Designing a nanobody against RuvC

A phenylalanine on a loop, right beside a glycine, is the landmark of this site on RuvC, the bacterial crossover junction endodeoxyribonuclease. The starting nanobody gathers framework side chains around that ring, while its binding loops, the CDRs, reach the neighboring helices. Every structure and binding outcome described here comes from computational prediction, not measurement.

The target sequence: MVILGIDPGVATTGYGVIKFSESGESCIFVYGIISSSARERFSKRLLKIYQELKKIIKKYKPDLLAIENIYFAKNAKTAINVGKAIGVILLLGEEKKIPFLELTPLQVKQSLTGFGRADKAQVQNMVKRLLGLSKIPKPDDAADALAMALTAHQYNKTYEKNKACSS

The starting nanobody: EVQLLESGGGLVQPGGSLRLSCAASGFTERIIADYWVRQAPGKGPEWVSTILPYYRATYYADSVKGRFTISRDNSKNTLYLQMNSLRAEDTAVYYCAKNTVNRGYQLSTYRGQGTLVTVSS

A model of the two together, with the target as the first chain:
Amino acid sequence: MVILGIDPGVATTGYGVIKFSESGESCIFVYGIISSSARERFSKRLLKIYQELKKIIKKYKPDLLAIENIYFAKNAKTAINVGKAIGVILLLGEEKKIPFLELTPLQVKQSLTGFGRADKAQVQNMVKRLLGLSKIPKPDDAADALAMALTAHQYNKTYEKNKACSS
Amino acid sequence: EVQLLESGGGLVQPGGSLRLSCAASGFTERIIADYWVRQAPGKGPEWVSTILPYYRATYYADSVKGRFTISRDNSKNTLYLQMNSLRAEDTAVYYCAKNTVNRGYQLSTYRGQGTLVTVSS
Repeated sequence: MVILGIDPGVATTGYGVIKFSESGESCIFVYGIISSSARERFSKRLLKIYQELKKIIKKYKPDLLAIENIYFAKNAKTAINVGKAIGVILLLGEEKKIPFLELTPLQVKQSLTGFGRADKAQVQNMVKRLLGLSKIPKPDDAADALAMALTAHQYNKTYEKNKACSS
Repeated sequence: EVQLLESGGGLVQPGGSLRLSCAASGFTERIIADYWVRQAPGKGPEWVSTILPYYRATYYADSVKGRFTISRDNSKNTLYLQMNSLRAEDTAVYYCAKNTVNRGYQLSTYRGQGTLVTVSS
């Protein structure tokens, strides 16, 4: 199973693609960021996100998109602009017929550390350990995207298990 | 009815050992994380250790690594914390906790009532 994790943002969108084997092993295909300048037109910045993620989807053919959702943003302008980036990503996912799972930062923390008050470093350490890495992935937005993919896989596999127990 | 019941706390000398137990009952949702949190008097909660059942992975706070071991016995539906080489700073109320997920991907957190561990000479 291949999962594309996405930490959406206009200036910086984090991404990470993980292959999960049936034996439970995981392999990172790619991770990084998509960045754009505030000097560019906003619509052109959204197009860059769309185009770059479309290339990643074409190359790695993910089975699931794991996307951060912003339900409790303090800054209304930032929330609106990130929401527009999320909308572009969801449209792309629908266009490519890839199901998605929306996750909050709290869900990721609780799913990978147990403790909802875990700090960013604790979450990133769990990403490093679960993926067998020698160093915490950089930049932070890419590490957060990998955390999205790990959380989505844990949720999806748990449901598959219980689905097999029904009739 | 969901219940978590901790036991095994008590008074122990520095350098001693205790084994905490957390018996679970009434869970109908899928458990995605089992963990221990402790709270010293006048302080906020501190994460101690986690086991992720799906990934079969165990993790520890730096303050307890090498001294504490988290484990599960699925046949008894019980979570354990083996605490060795105890120090005065380990004095706290220890809570077991579980996070579950439902079919709608909604996460719930459950925490027991706690068991007191006192490390004193």

Numbering is sequential along each chain, with no antibody scheme. Each nanobody mutant is compared with the baseline, the best design so far.

What does Val101Tyr do in CDR3, where valine rests against the target's Tyr155 and Thr158?

Result: The modelled interaction gets weaker, so valine stays. Tyrosine keeps the Tyr155 contact but loses Thr158, perhaps because the larger ring fits this helix less well.

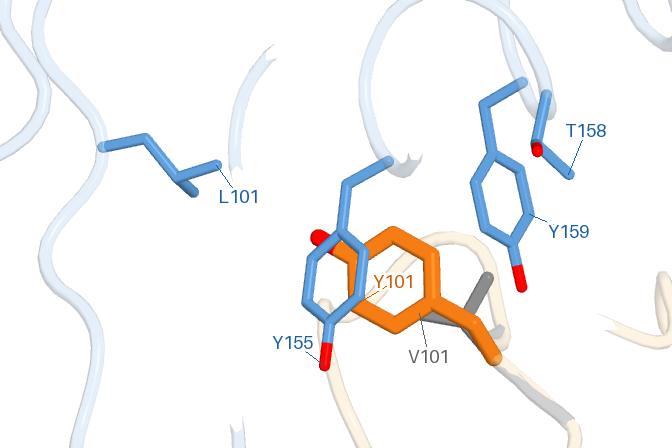
Val101Tyr, with the old side chain gray, the new one orange, and target residues Leu101, Tyr155, Thr158 and Tyr159 blue. Throughout, dashed lines are the polar contacts of just the one model drawn; the text follows the consensus of the predictions, so the two can differ.

Tyr55 in CDR2 touches the target's Leu130 and Gln154 and hydrogen-bonds to its Leu150 backbone. How does Tyr55Arg fare?

Result: There is a large predicted loss, and the mutant cannot be placed reliably. A flexible, charged chain probably substitutes poorly for a ring lying against leucine.

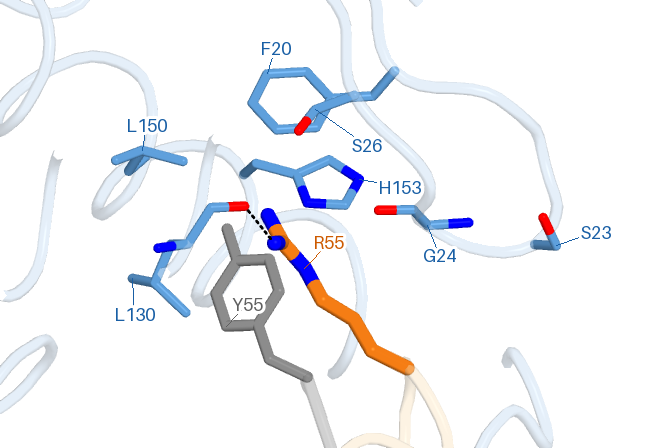
Tyr55Arg with target residues Phe20, Leu130, Leu150 and His153.

Asn99 in CDR3 hydrogen-bonds to the target backbone at Gln110 and Gly114. What follows from Asn99Gly?

Result: The mutation is predicted to impair binding severely, leaving no trustworthy pose. Glycine has no side chain to make those bonds, which may be the cause.

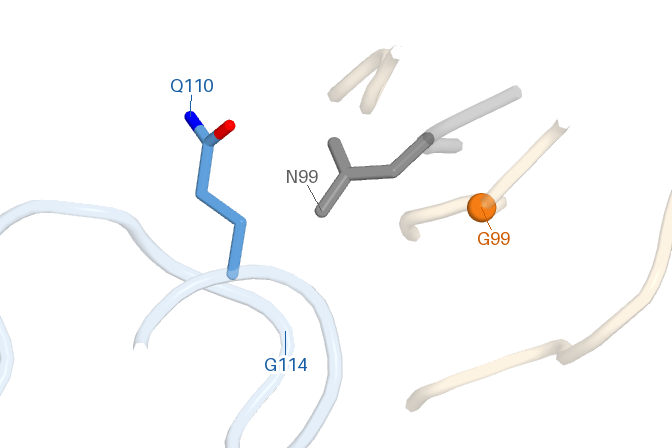
Asn99Gly with target residues Gln110 and Gly114.

What about Asn99Leu, which swaps the same backbone-bonding amide for a hydrocarbon of similar size?

Result: The predicted effect is strongly negative, and the binding geometry is again uncertain. Filling the space is apparently not enough without the polar group.

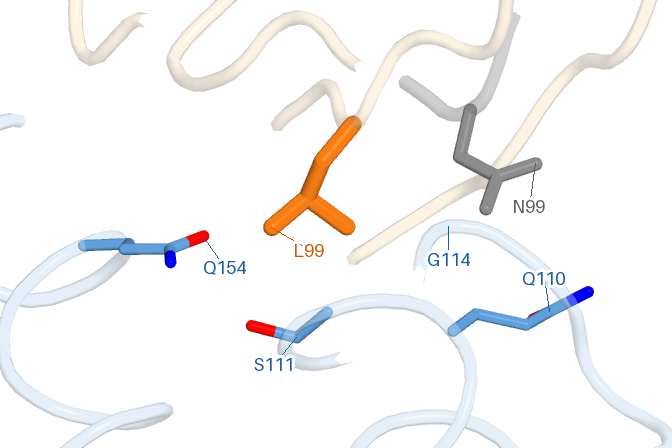
Asn99Leu with target residues Gln110, Ser111, Gly114 and Gln154.

Tyr35, at the end of CDR1, lies against the target's Gly114 and Phe115. What does Tyr35His change?

Result: The modelled interaction gets much weaker, with no dependable arrangement of the complex. A smaller, more polar ring may cover this loop poorly.

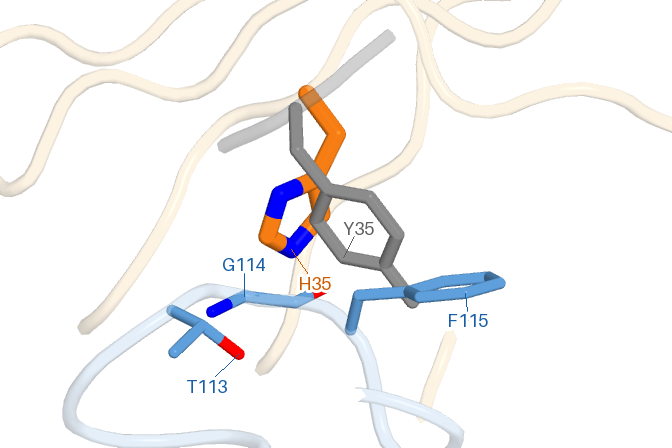
Tyr35His with target residues Thr113, Gly114 and Phe115.

How does Arg30Pro play out in CDR1, where arginine touches the target's Thr158?

Result: A predicted gain makes this mutant the baseline. Proline touches both Thr158 and Tyr159. The nanobody's Val101 gains a backbone hydrogen bond to Tyr159, while its Tyr105 loses contact with that ring. Its Tyr59 and Leu107 also reach the target's Asn125 and Gln107, respectively. Proline may stiffen CDR1 while offering the helix a compact nonpolar surface.

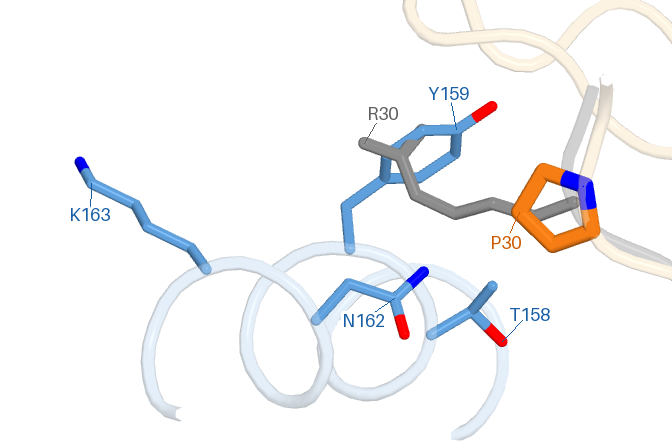
Arg30Pro with target residues Thr158, Tyr159 and Asn162.

Tyr105 in CDR3 sits against the target's Leu101 and Tyr155, and its backbone bonds to the target's Gln107. What happens with Tyr105Phe?

Result: Predicted binding is essentially unchanged, and tyrosine stays. Phenylalanine makes the same contacts, suggesting that the hydroxyl adds little, although the nanobody's Arg103 loses a backbone bond to the target's Tyr159.

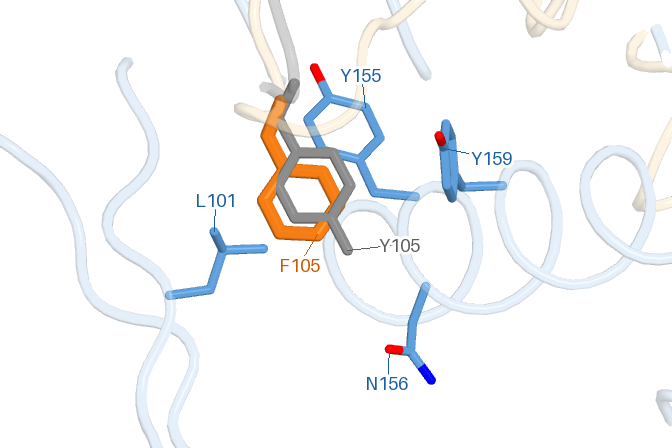
Tyr105Phe with target residues Leu101, Tyr155 and Tyr159.

The nanobody's Tyr55 now touches the target's Leu130, Leu150, His153 and Gln154, still bonding to the Leu150 backbone. What does Tyr55Thr do?

Result: It is predicted to impair binding greatly, and no reliable pose emerges. Threonine has a hydroxyl but, like arginine, lacks the ring that seems to suit this spot.

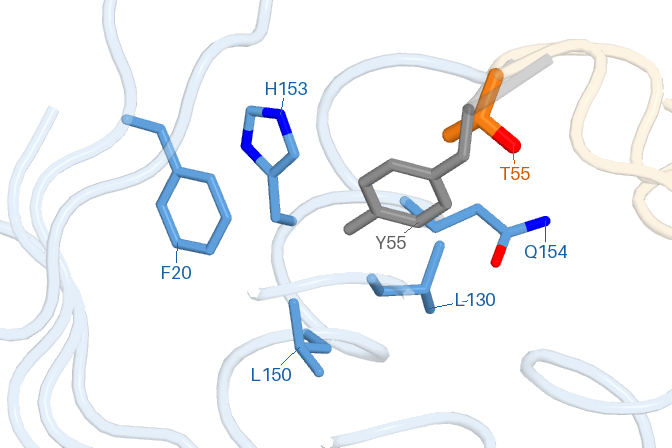
Tyr55Thr with target residues Leu130, Leu150, His153 and Gln154.

Leu52 in CDR2 nestles against the target's Leu112 and Met126. How does Leu52Gln compare?

Result: The predicted effect is neutral, so leucine remains. Glutamine keeps the Leu112 contact and hydrogen-bonds to the target's Gln154 and its Ser111 and Leu112 backbone. These bonds may only offset the lost Met126 contact and the cost of burying an amide.

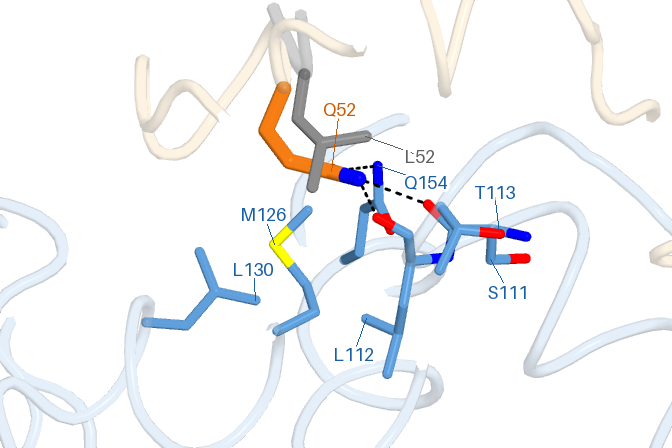
Leu52Gln with target residues Ser111, Leu112, Met126 and Gln154.

What comes of Tyr59Ala, which removes a CDR2 ring resting on the target's Asn125 and Met126?

Result: The modelled interaction gets stronger, and the mutation joins the baseline. Alanine only grazes the target's Met126 and Arg129, so the contacts do not explain the gain.

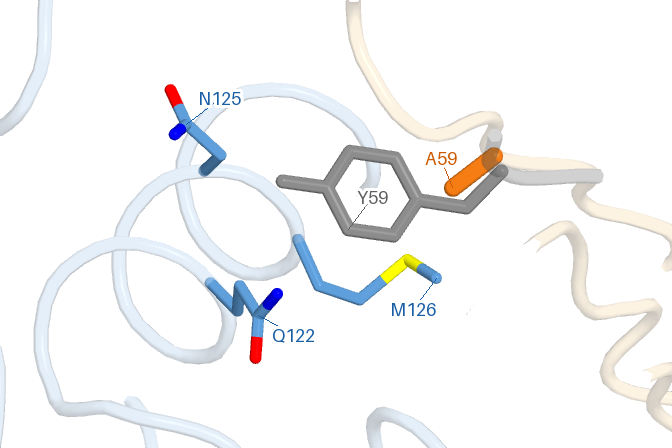
Tyr59Ala with target residues Gln122, Asn125 and Met126.

Arg103 in CDR3 leans on the target's Tyr159 and bonds to it through its own backbone. What is the effect of Arg103Pro?

Result: The modelled interaction holds about level, and arginine is retained. Proline touches Tyr159 without the bond, and the nanobody's Leu107 loses the target's Gln107. Neither contact appears decisive.

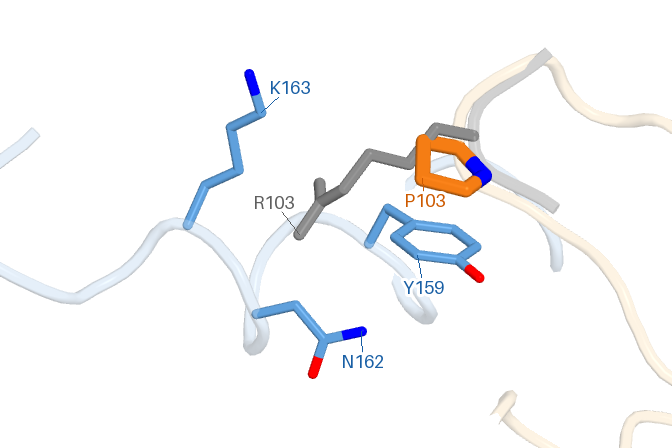
Arg103Pro with target residues Tyr159, Asn162 and Lys163.

The nanobody's Asn99 still bonds to the target backbone at Gln110 and Gly114. How does Asn99Tyr fare?

Result: The predicted loss is large. Tyrosine touches both residues but trades those bonds for one to the target's Gly116 backbone, and the nanobody's Tyr35 loses the target's Phe115. Together with glycine and leucine, this points to a need for asparagine's small amide.

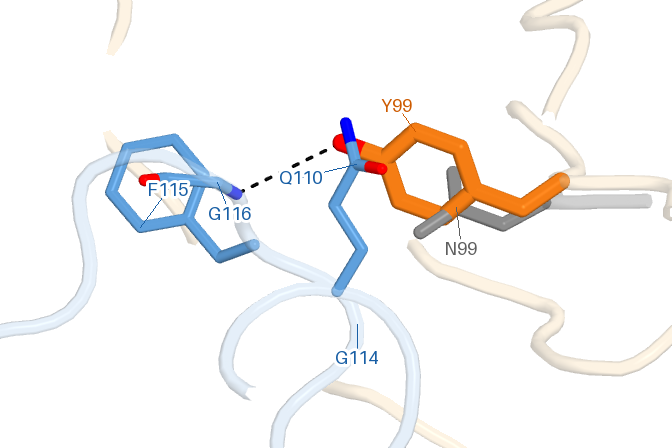
Asn99Tyr with target residues Gln110, Gly114, Phe115 and Gly116.

With Ala59 in the baseline, the nanobody's Leu52 touches the target's Leu112, Met126 and Leu130. What does Leu52Gln do in this setting?

Result: This time the predicted effect is negative. Glutamine forms the same hydrogen bonds as before and touches Met126 and Leu130, but no longer packs against Leu112. Nonpolar packing here may matter more once the nearby Tyr59 ring is gone.

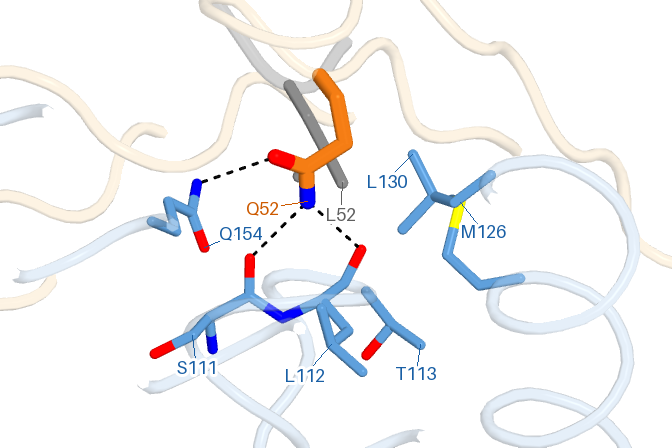
Leu52Gln with target residues Ser111, Leu112, Met126, Leu130 and Gln154.

And Leu52Ser, which puts a small polar side chain against the same nonpolar patch?

Result: The modelled interaction weakens, and leucine stays. Serine just brushes the target's Met126, Leu130 and Gln154, and is probably too short to fill the space.

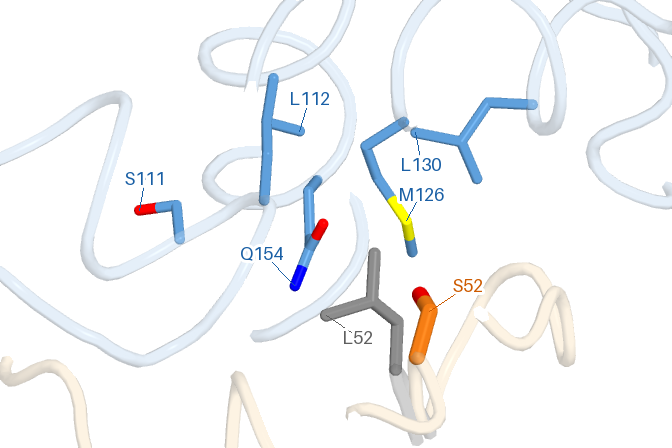
Leu52Ser with target residues Leu112, Met126, Leu130 and Gln154.

Tyr54 in CDR2 hydrogen-bonds to the target's His153 and lies against it, Gln154 and Lys157. What does Tyr54Val bring?

Result: The mutation is predicted to improve binding and is carried forward. Valine touches the target's Gln154, Lys157 and Thr158. The nanobody's Tyr55 takes over the His153 bond and adds one to the Gln154 backbone, though it loses packing against the target's Leu150. Framework Trp47 also bonds to the target's Thr113 backbone. The smaller side chain may let its neighbors settle more favorably.

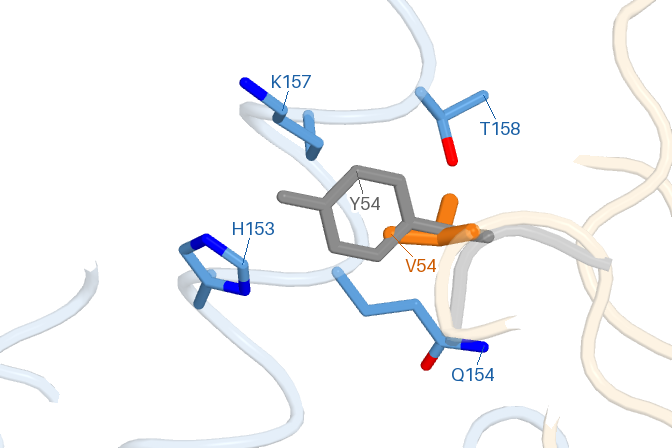
Tyr54Val with target residues His153, Gln154, Lys157 and Thr158.

Ala33 in CDR1 makes only glancing contact with the target's Gln110, Ser111 and Gly114. What happens with Ala33Lys?

Result: A large predicted loss leaves the baseline as it is. Lysine bonds to the target backbone at Gln110, Thr113 and Gly114, but the nanobody's Tyr35 loses its bond and packing with Gly114, and its Pro45 loses the target's Arg117. The long, charged chain probably crowds this loop and is costly to bury.

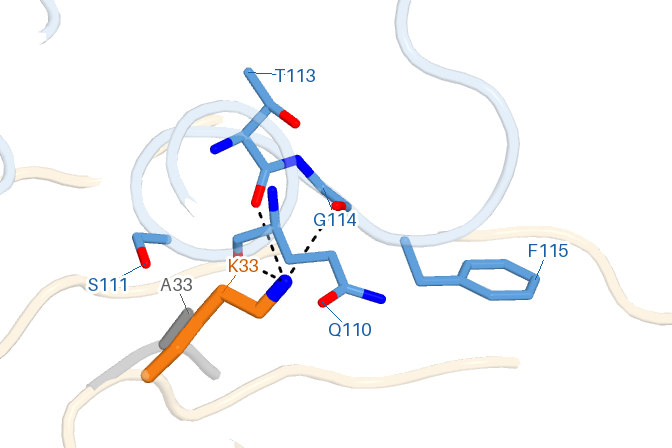
Ala33Lys with target residues Gln110, Thr113, Gly114 and Phe115.

The best design combines Arg30Pro, Tyr54Val and Tyr59Ala, and its modelled interaction is much stronger than that of the starting nanobody.

Its sequence: EVQLLESGGGLVQPGGSLRLSCAASGFTEPIIADYWVRQAPGKGPEWVSTILPVYRATAYADSVKGRFTISRDNSKNTLYLQMNSLRAEDTAVYYCAKNTVNRGYQLSTYRGQGTLVTVSS

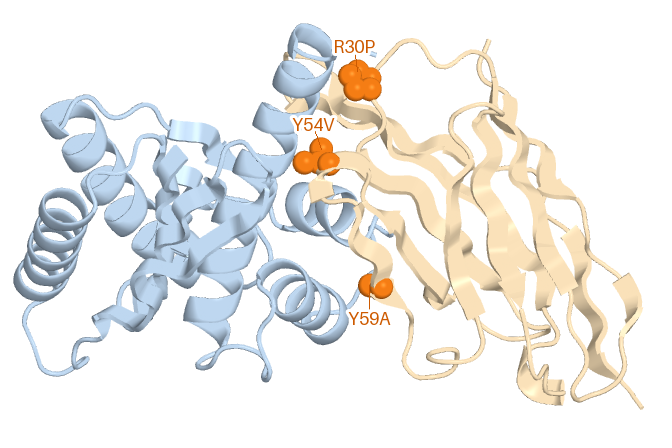
The final complex, with the target pale blue, the nanobody pale orange and the side chains that differ from the start as orange spheres.

For this target, the predictions favor a binder that surrounds RuvC's Phe115 with aromatic and nonpolar side chains, here Tyr35, Val37, Pro45 and Trp47, and bonds to the nearby backbone with a small amide at position 99. In CDR2, they favor tyrosine at 55 for combined packing and hydrogen bonding, and leucine at 52 against the target's Leu112, Met126 and Leu130. Compact residues suit the other helix contacts: the binder's Pro30, Val54, Ala59 and Val101. Its position 105 accepts phenylalanine as well as tyrosine, and 103 tolerates proline.

The predictions disfavor replacing the binder's Asn99 or Tyr55, as well as histidine at 35, lysine at 33, tyrosine at 101 and polar residues at 52. Extra hydrogen bonds at 33 and 52 bring no predicted gain, probably because they come at the expense of existing packing.